Interviewer: Our target is a 2'-5' RNA ligase from Cytophagales: MFAITSLLNPANAKRINRIVKSLETRFALDDVQDTPDPHLTYLLIGTRRLNDLKDMLREVATTTPPFSAYTTGLGVFPGENPVIYIPVLRSNDLNLLHQRVLDVTAPLCRASSTYGPDRWLPHLSLALHDTTPDLLGPVLGYLNKETYNLRLNVNNLAILRKKGDLFVQEEVFELTGKP

The starting design is a 63-residue minibinder: SQEDRSRKMIEYYFKSFTDHDIDIRFFRLNGDLYAAVYLTKKTPDGKPRPPKGIVFIPIDYQN

The predicted pose of the binder on its target:
């Protein structure tokens, strides 16, 4: 399984990793660190056509200029193991990149409906899998002492490959398109 | 109702979040139910204050 993503710029990656580490220290929440590179996910895909996937994403990257995306607030996907995250706002540029990723990958596999253009909720994960509903109040109270208004520099497309419990970088393409 | 069950779930999530009031607003986007939880710091005198935070909860979103 692969995740098609953008890796966060170094300054924002450092900030997210500091938050994630503080959740481990204070609440023993560390499963999110299975993928150590903070990122924004456009699509999860299972395919045996990795070279075709790379070629298609290289073309998207070389024809897309880098752009800014913005975050605000916190979010929770509910359940027995709730996901705590920072929502990313869907700007026109972000929606366009997401749609191009969907268009070029459509021949390779079917996307889950949650990654479709009407349902996709871009986000930066802070905690997942080892959470419980009882932890949400304390964790959110701790997190809500700060604001989460980040400016992200979207300048890459990255393929992360699932390897056991970890996702590792398979390929990173710089966005080099012209405005 | 789905909103009633979701309200109870969200109130449970925030039950130990005692220095704020919460205001839960439900909305639908393309048929899916969402909640915005506005966090307002409690005041001893009951004066209203602007919300100091927001938590976004997709209720029936599948991850």
């Amino acid at each position: 399984m692969f995740a098609i993503t953008s890796l966060l710029n170094p300054a924002n990656a450092k900030r997210i990793n500091r938050i994630v580490k503080s959740l481990e220290t204070r609440f023993a929440l560390d499963d999110v660190q299975d993928t150590p590179d903070p990122h924004l996910t456009y699509l999860l895909i299972g395919t045996r056509r990795l070279n075709d996937l790379k070629d298609m994403l290289r073309e998207v990257a070389t024809t897309t200029p880098p752009f800014s995306a913005y975050t605000t607030g916190l979010g929770v996907f509910p359940g027995e193991n709730p996901v705590i995250y920072i929502p990313v706002l869907r700007s026109n540029d972000l929606n366009l990149l997401h749609q191009r990723v969907l268009d070029v990958t459509a021949p390779l596999c079917r996307a889950s409906s949650t990654y479709g253009p009407d349902r996709w909720l871009p986000h930066l994960s802070l905690a997942l899998h080892d959470t419980t509903p009882d932890l949400l109040g304390p964790v959110l109270g701790y997190l809500n002492k700060e604001t989460y208004n980040l400016r992200l520099n979207v300048n890459n497309l990255a393929i992360l490959r699932k390897k056991g419990d970890l996702f590792v970088q398979e390929e990173v393409f710089e966005l080099t398109g012209k405005p | 109702s789905q909103e009633d069950r979701s309200r109870k779930m969200i109130e449970y999530y925030f039950k130990s979040f005692t220095d704020h009031d919460i205001d839960i607003r439900f909305f639908r986007l393309n048929g899916d139910l969402y909640a915005a939880v506005y966090l307002t710091k409690k005041t001893p005198d009951g004066k209203p204050r602007p919300p100091k935070g927001i938590v976004f909860i997709p209720i029936d979103y599948q991850n």

Where do they meet?

Designer: The binder's first helix lies against target P78 and the helical stretch from P133 to L140. Its third strand pairs with target L74 and V76, and neighbouring binder residues reach D118, R119 and L121. Every structure and outcome here is computed rather than measured.

Interviewer: The first mutant combines the loop mutations N30D, I59P and D60N. N30 hydrogen-bonds to the backbone of target D118, while I59 and D60 graze target P78 and R119. Do they undermine what the starting design does well?

Designer: Yes, predicted binding falls sharply, and no reliable pose emerges. Aspartate near D118 could be repelled, or proline could distort the loop, but I can't separate the causes.

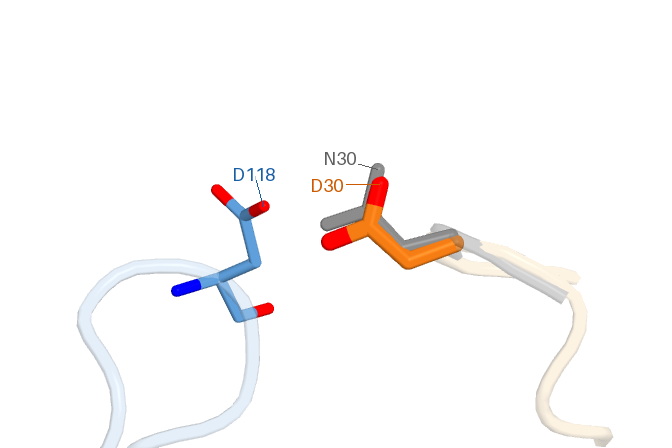
N30D near target D118, overlaid on the earlier pose, with the old side chain gray, the new one orange and the target blue. Throughout, dashed lines are the polar contacts of just the one model drawn; the text counts only contacts that most of the models share.

Interviewer: Helix residue M9 rests on target P78, and loop residue F17 on target L140 and G141. Would swapping to M9P with F17Y improve things?

Designer: No, it's a large predicted setback, with no dependable placement. Proline may break the helix, though the tyrosine could contribute too.

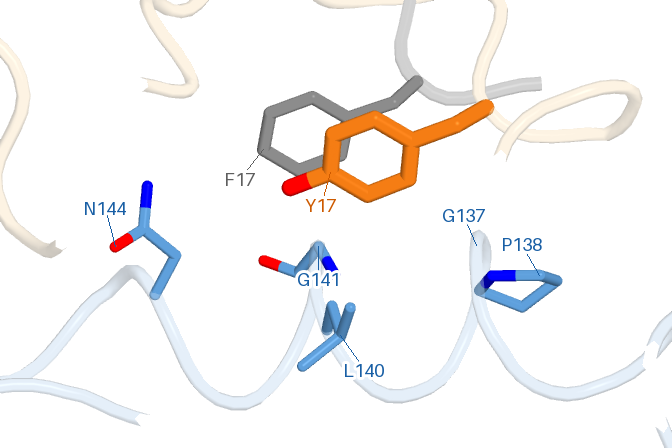
F17Y beside target G137, L140 and G141.

Interviewer: R25Q and A36Y change the first and second strands, where neither residue steadily touches the target. Should I worry about binding?

Designer: No, it's predicted to improve, and this becomes the running best. Neither new residue makes steady contact, and binder Y34 loses target L121, so contacts don't explain the gain. An effect on the binder's own fold is possible.

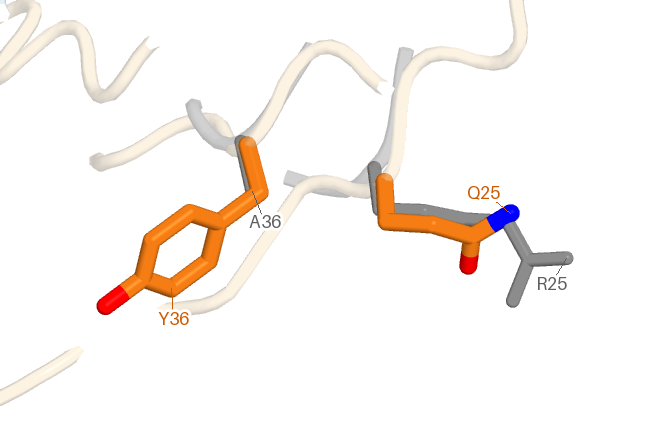
R25Q and A36Y, with no target residue close enough to draw.

Interviewer: Helix residue Y13 sits against target P78, P133 and L136. On the third strand, V55 touches target L74 and G75, and I57 touches P78. Could Y13W, V55A and I57L boost affinity?

Designer: No, predicted binding drops steeply, leaving the pose uncertain. All three stay hydrophobic, so altered shape may be the trouble.

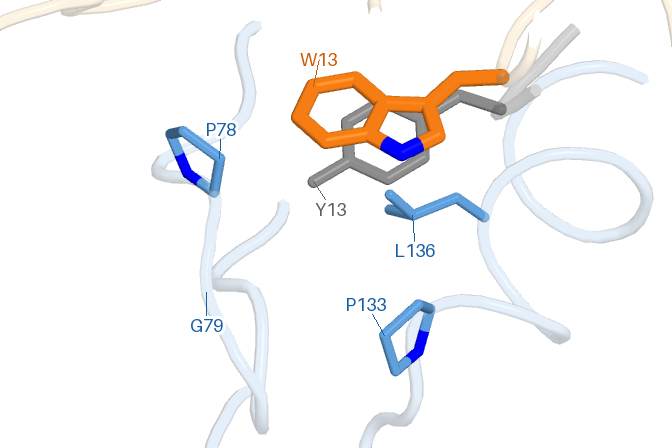
Y13W among target P78, G79, P133 and L136.

Interviewer: Third-strand P58 nestles against target F77 and L121. Is P58A neutral?

Designer: No, it's strongly detrimental in the prediction. Alanine keeps F77, and its backbone NH, which proline lacks, allows a hydrogen bond to target V76. But it loses L121, and binder V55 leaves target G75. In this setting, the lost packing may outweigh the bond.

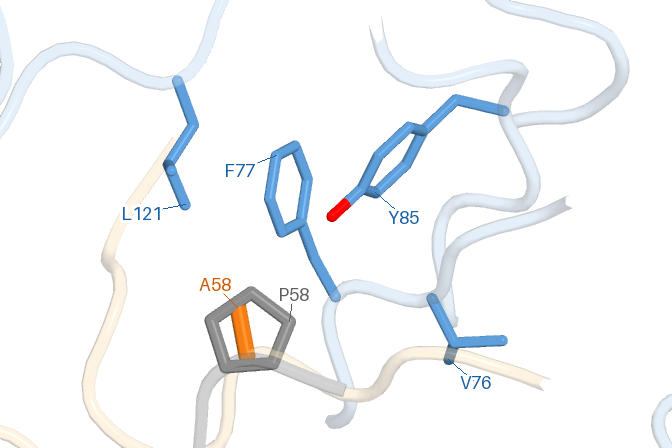
P58A beside target V76, F77 and L121.

Interviewer: In the running best, F17 covers target G137, L140 and G141. Does F17H improve or worsen binding?

Designer: It worsens predicted binding. Histidine keeps only G141, and binder I54 and V55 lose target L74, although binder L39 picks up target N144. A smaller, polar ring probably suits this nonpolar patch less well.

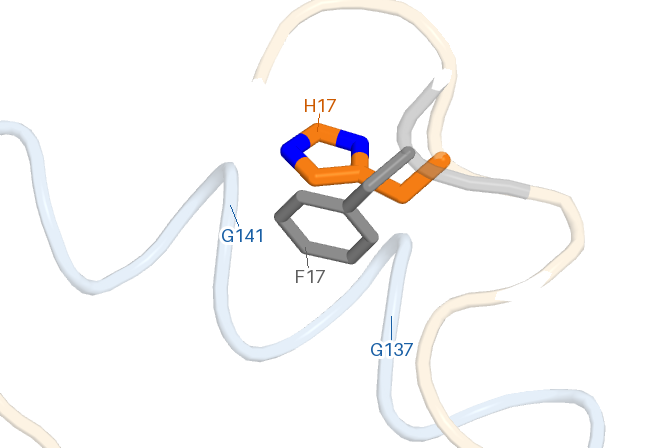
F17H near target G137 and G141, with the old binder overlaid on the new pose.

Interviewer: N30 now just brushes target D118. Third-strand F56 bonds through its backbone to target L74 and V76 and leans on L121. Do N30R and F56A undermine the running best?

Designer: Yes, severely in the model, which finds no convincing pose. Removing the ring could leave a hollow beside the paired strands, but the arginine may share the blame.

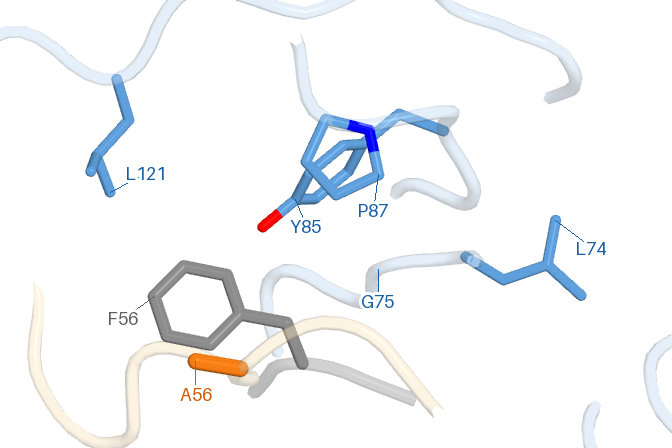
F56A near target L74, Y85, P87 and L121, overlaid on the earlier pose.

Interviewer: Helix residue Y12 hydrogen-bonds to target D134, while F56 and P58 both meet L121. Would Y12R, F56L and P58A be an improvement?

Designer: No, a major predicted setback. Arginine holds no steady contact, despite the acidic D134. Leucine keeps its predecessor's contacts and adds target P87, while alanine again trades L121 for a bond to V76. Binder I54 loses its bond to L74. P58A alone is already costly, so the others are hard to judge.

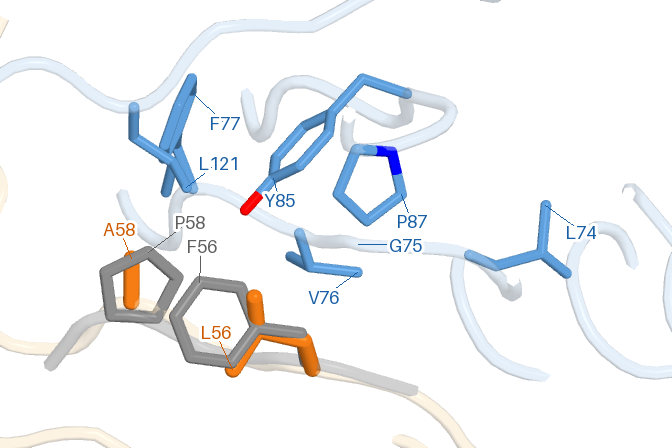
F56L and P58A beside target V76, F77, P87 and L121.

Interviewer: Y13L changes the tyrosine on target P78, P133 and L136, and Y38F changes a second-strand residue with no steady target contact. Might they wreck binding?

Designer: Yes, predicted binding is much worse, with no trustworthy pose. Leucine may fill the space between the prolines poorly, though Y38's hydroxyl could matter within the binder.

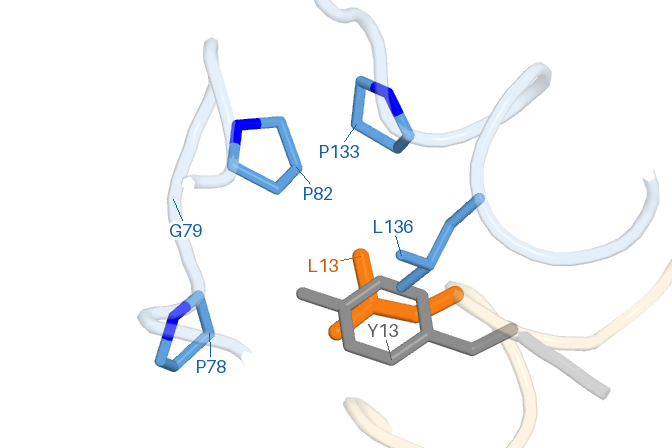
Y13L among target P78, P82, P133 and L136.

Interviewer: Helix residue F14 contacts target L140, and third-strand G53 skims target N144. Could F14H with G53P strengthen binding?

Designer: No, it's expected to weaken greatly, and the binder has no clear placement. Histidine is a more polar partner for leucine, and proline can disrupt a strand. Either could be responsible.

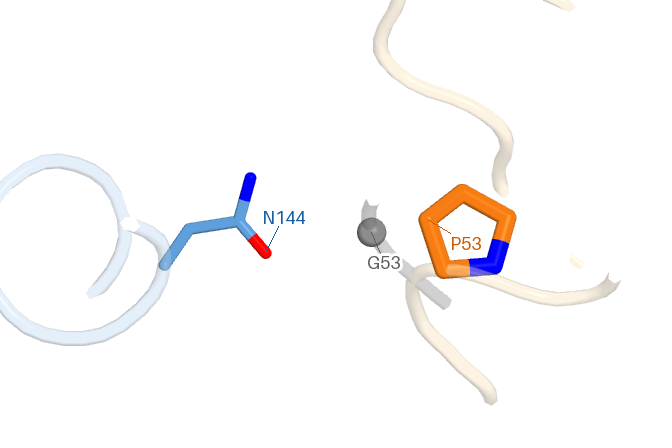
G53P near target N144, overlaid on the earlier pose.

Interviewer: Loop residue Y61 lies on target F77, T114 and L121 and bonds to T114's backbone. F17 still covers G137, L140 and G141. Is F17L with Y61D neutral?

Designer: No, it's predicted to be very detrimental, and the pose is unresolved. Putting a charge against F77 and L121 is a plausible cause, though it isn't isolated.

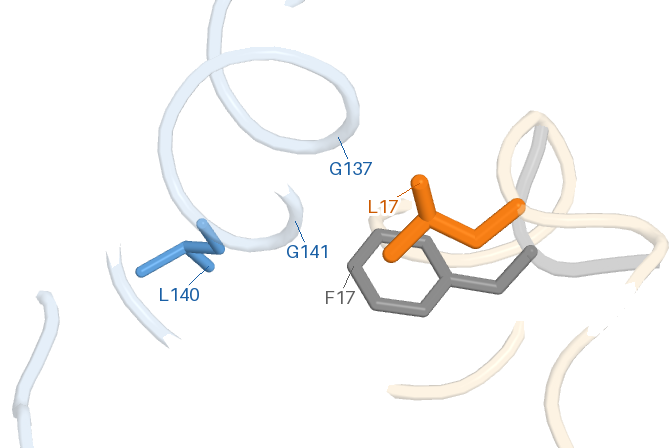
F17L beside target G137, L140 and G141.

Interviewer: F56Y adds just a hydroxyl to the ring on target L121. Better or worse?

Designer: Far worse, by prediction. The backbone bonds and L121 contact persist, and binder N30 regains its bond to target D118, so contacts don't account for it. Perhaps the hydroxyl is partly buried without a partner.

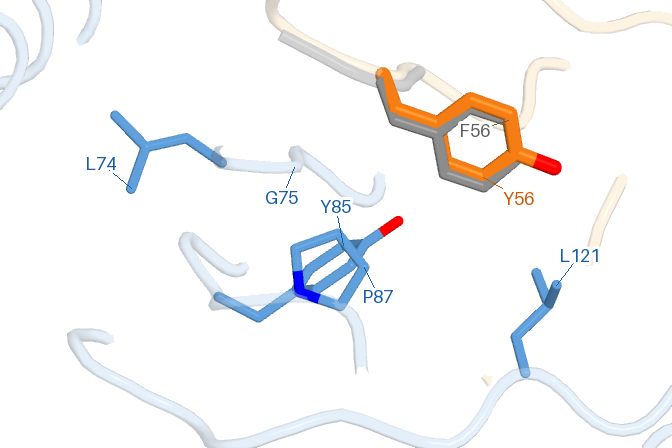
F56Y among target L74, Y85, P87 and L121.

Interviewer: Take Y13G, F17L and G53D, replacing the rings at target P78 and L140 and the glycine by N144. Do they undermine the running best?

Designer: Yes, predicted binding declines. G13 keeps only a backbone bond to target G137, L17 loses L140, and binder F56 leaves L121. D53 bonds through its backbone to N144, and binder V55 reaches L140, but these gains apparently don't repay the lost packing.

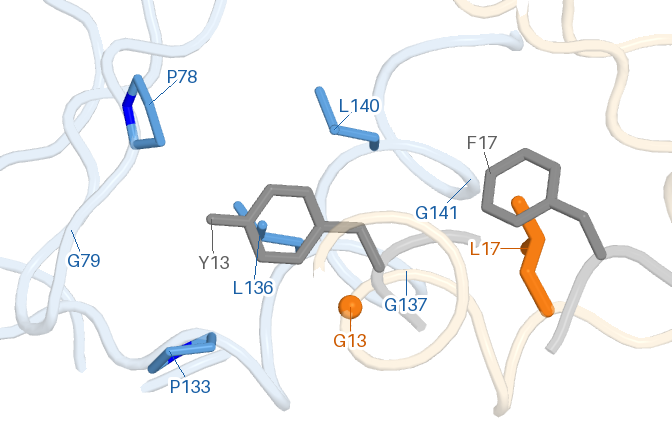
Y13G and F17L near target P78, P133, L136, G137 and L140.

Interviewer: Second-strand D32 forms a salt bridge with target R119. Would swapping to D32I help?

Designer: No, it's a lateral change in the prediction, so D32 stays. Isoleucine rests against R119 instead, perhaps making up for the charge pair.

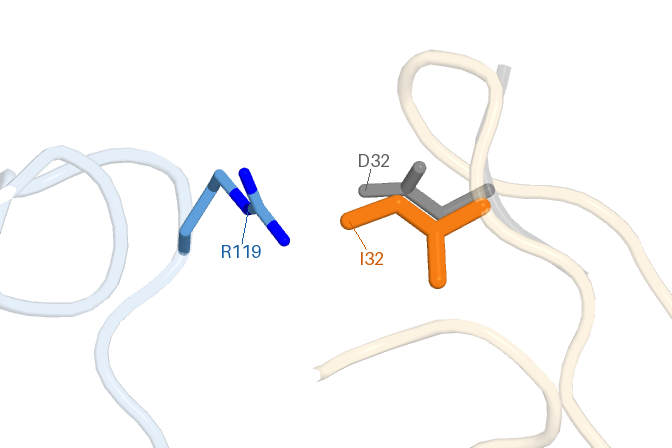
D32I beside target R119.

Interviewer: G53M puts a long side chain where glycine skims target N144. Should I be worried?

Designer: No, predicted binding improves greatly, making this the running best. Methionine settles on target L140 and N144, binder V55 also reaches L140, and Y13 adds target P82. F17 gives up L140 and G141, and I54 its bond to L74. A flexible, nonpolar chain probably covers surface that glycine leaves open.

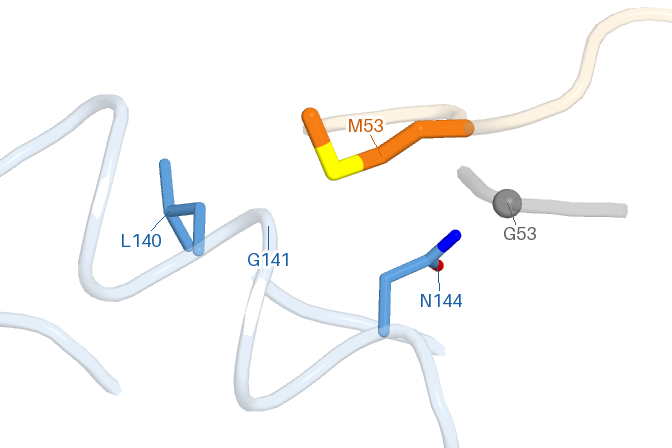
G53M beside target L140, G141 and N144.

Interviewer: Third-strand K52 bonds through its backbone to target N144, P58 touches F77 and L121, and I59 grazes P78. Could K52D, P58A and I59L boost affinity?

Designer: Yes, predicted binding rises, and all three carry forward. D52 keeps the backbone bond, L59 still grazes P78, and A58 keeps F77 and bonds to V76. Binder I57 gains V76, and Y61 gains target R119 as D60 loses its bond there. P58A hurts on its own in the earlier design, so its effect may depend on its surroundings. No single mutation gets the credit.

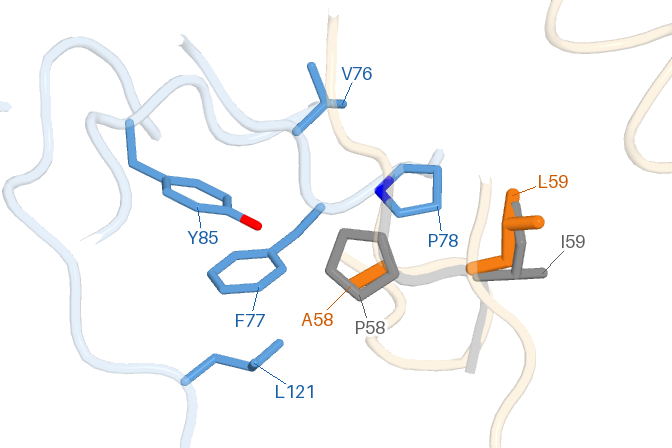
P58A and I59L beside target V76, F77, P78 and L121.

Interviewer: Which design is best overall?

Designer: That one, carrying R25Q, A36Y, K52D, G53M, P58A and I59L: SQEDRSRKMIEYYFKSFTDHDIDIQFFRLNGDLYAYVYLTKKTPDGKPRPPDMIVFIALDYQN

Its modelled interface is confident, and its predicted binding is far better than at the start.

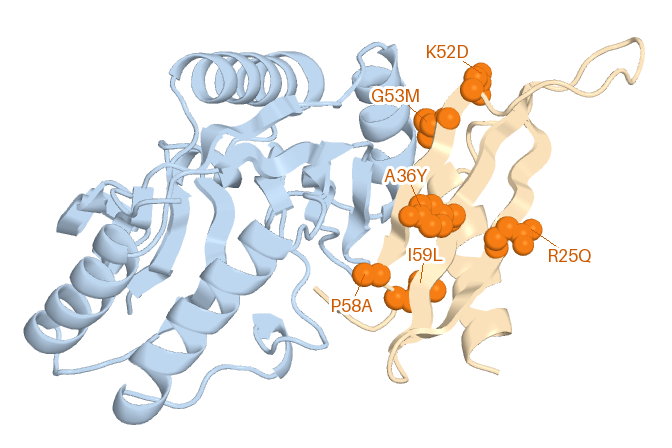
The final complex, with the target pale blue, the binder pale orange and side chains that differ from the start as orange spheres.

Interviewer: So what does this target want?

Designer: The predictions favor a binder strand pairing with target L74 and V76, with phenylalanine at binder position 56 and methionine at 53 to cover target L140 and N144. They prefer phenylalanine to histidine at 17. They also support keeping Y13 among the target's prolines, F14 on L140, Y12 at D134 and Y61 across F77 and L121, though those four are changed only in combinations. Position 32 accepts aspartate or isoleucine, and alanine at 58 depends on context. Avoid tyrosine at 56, and be wary of shrinking the contacting rings, putting polar groups on nonpolar patches, or adding prolines to the helix or pairing strand.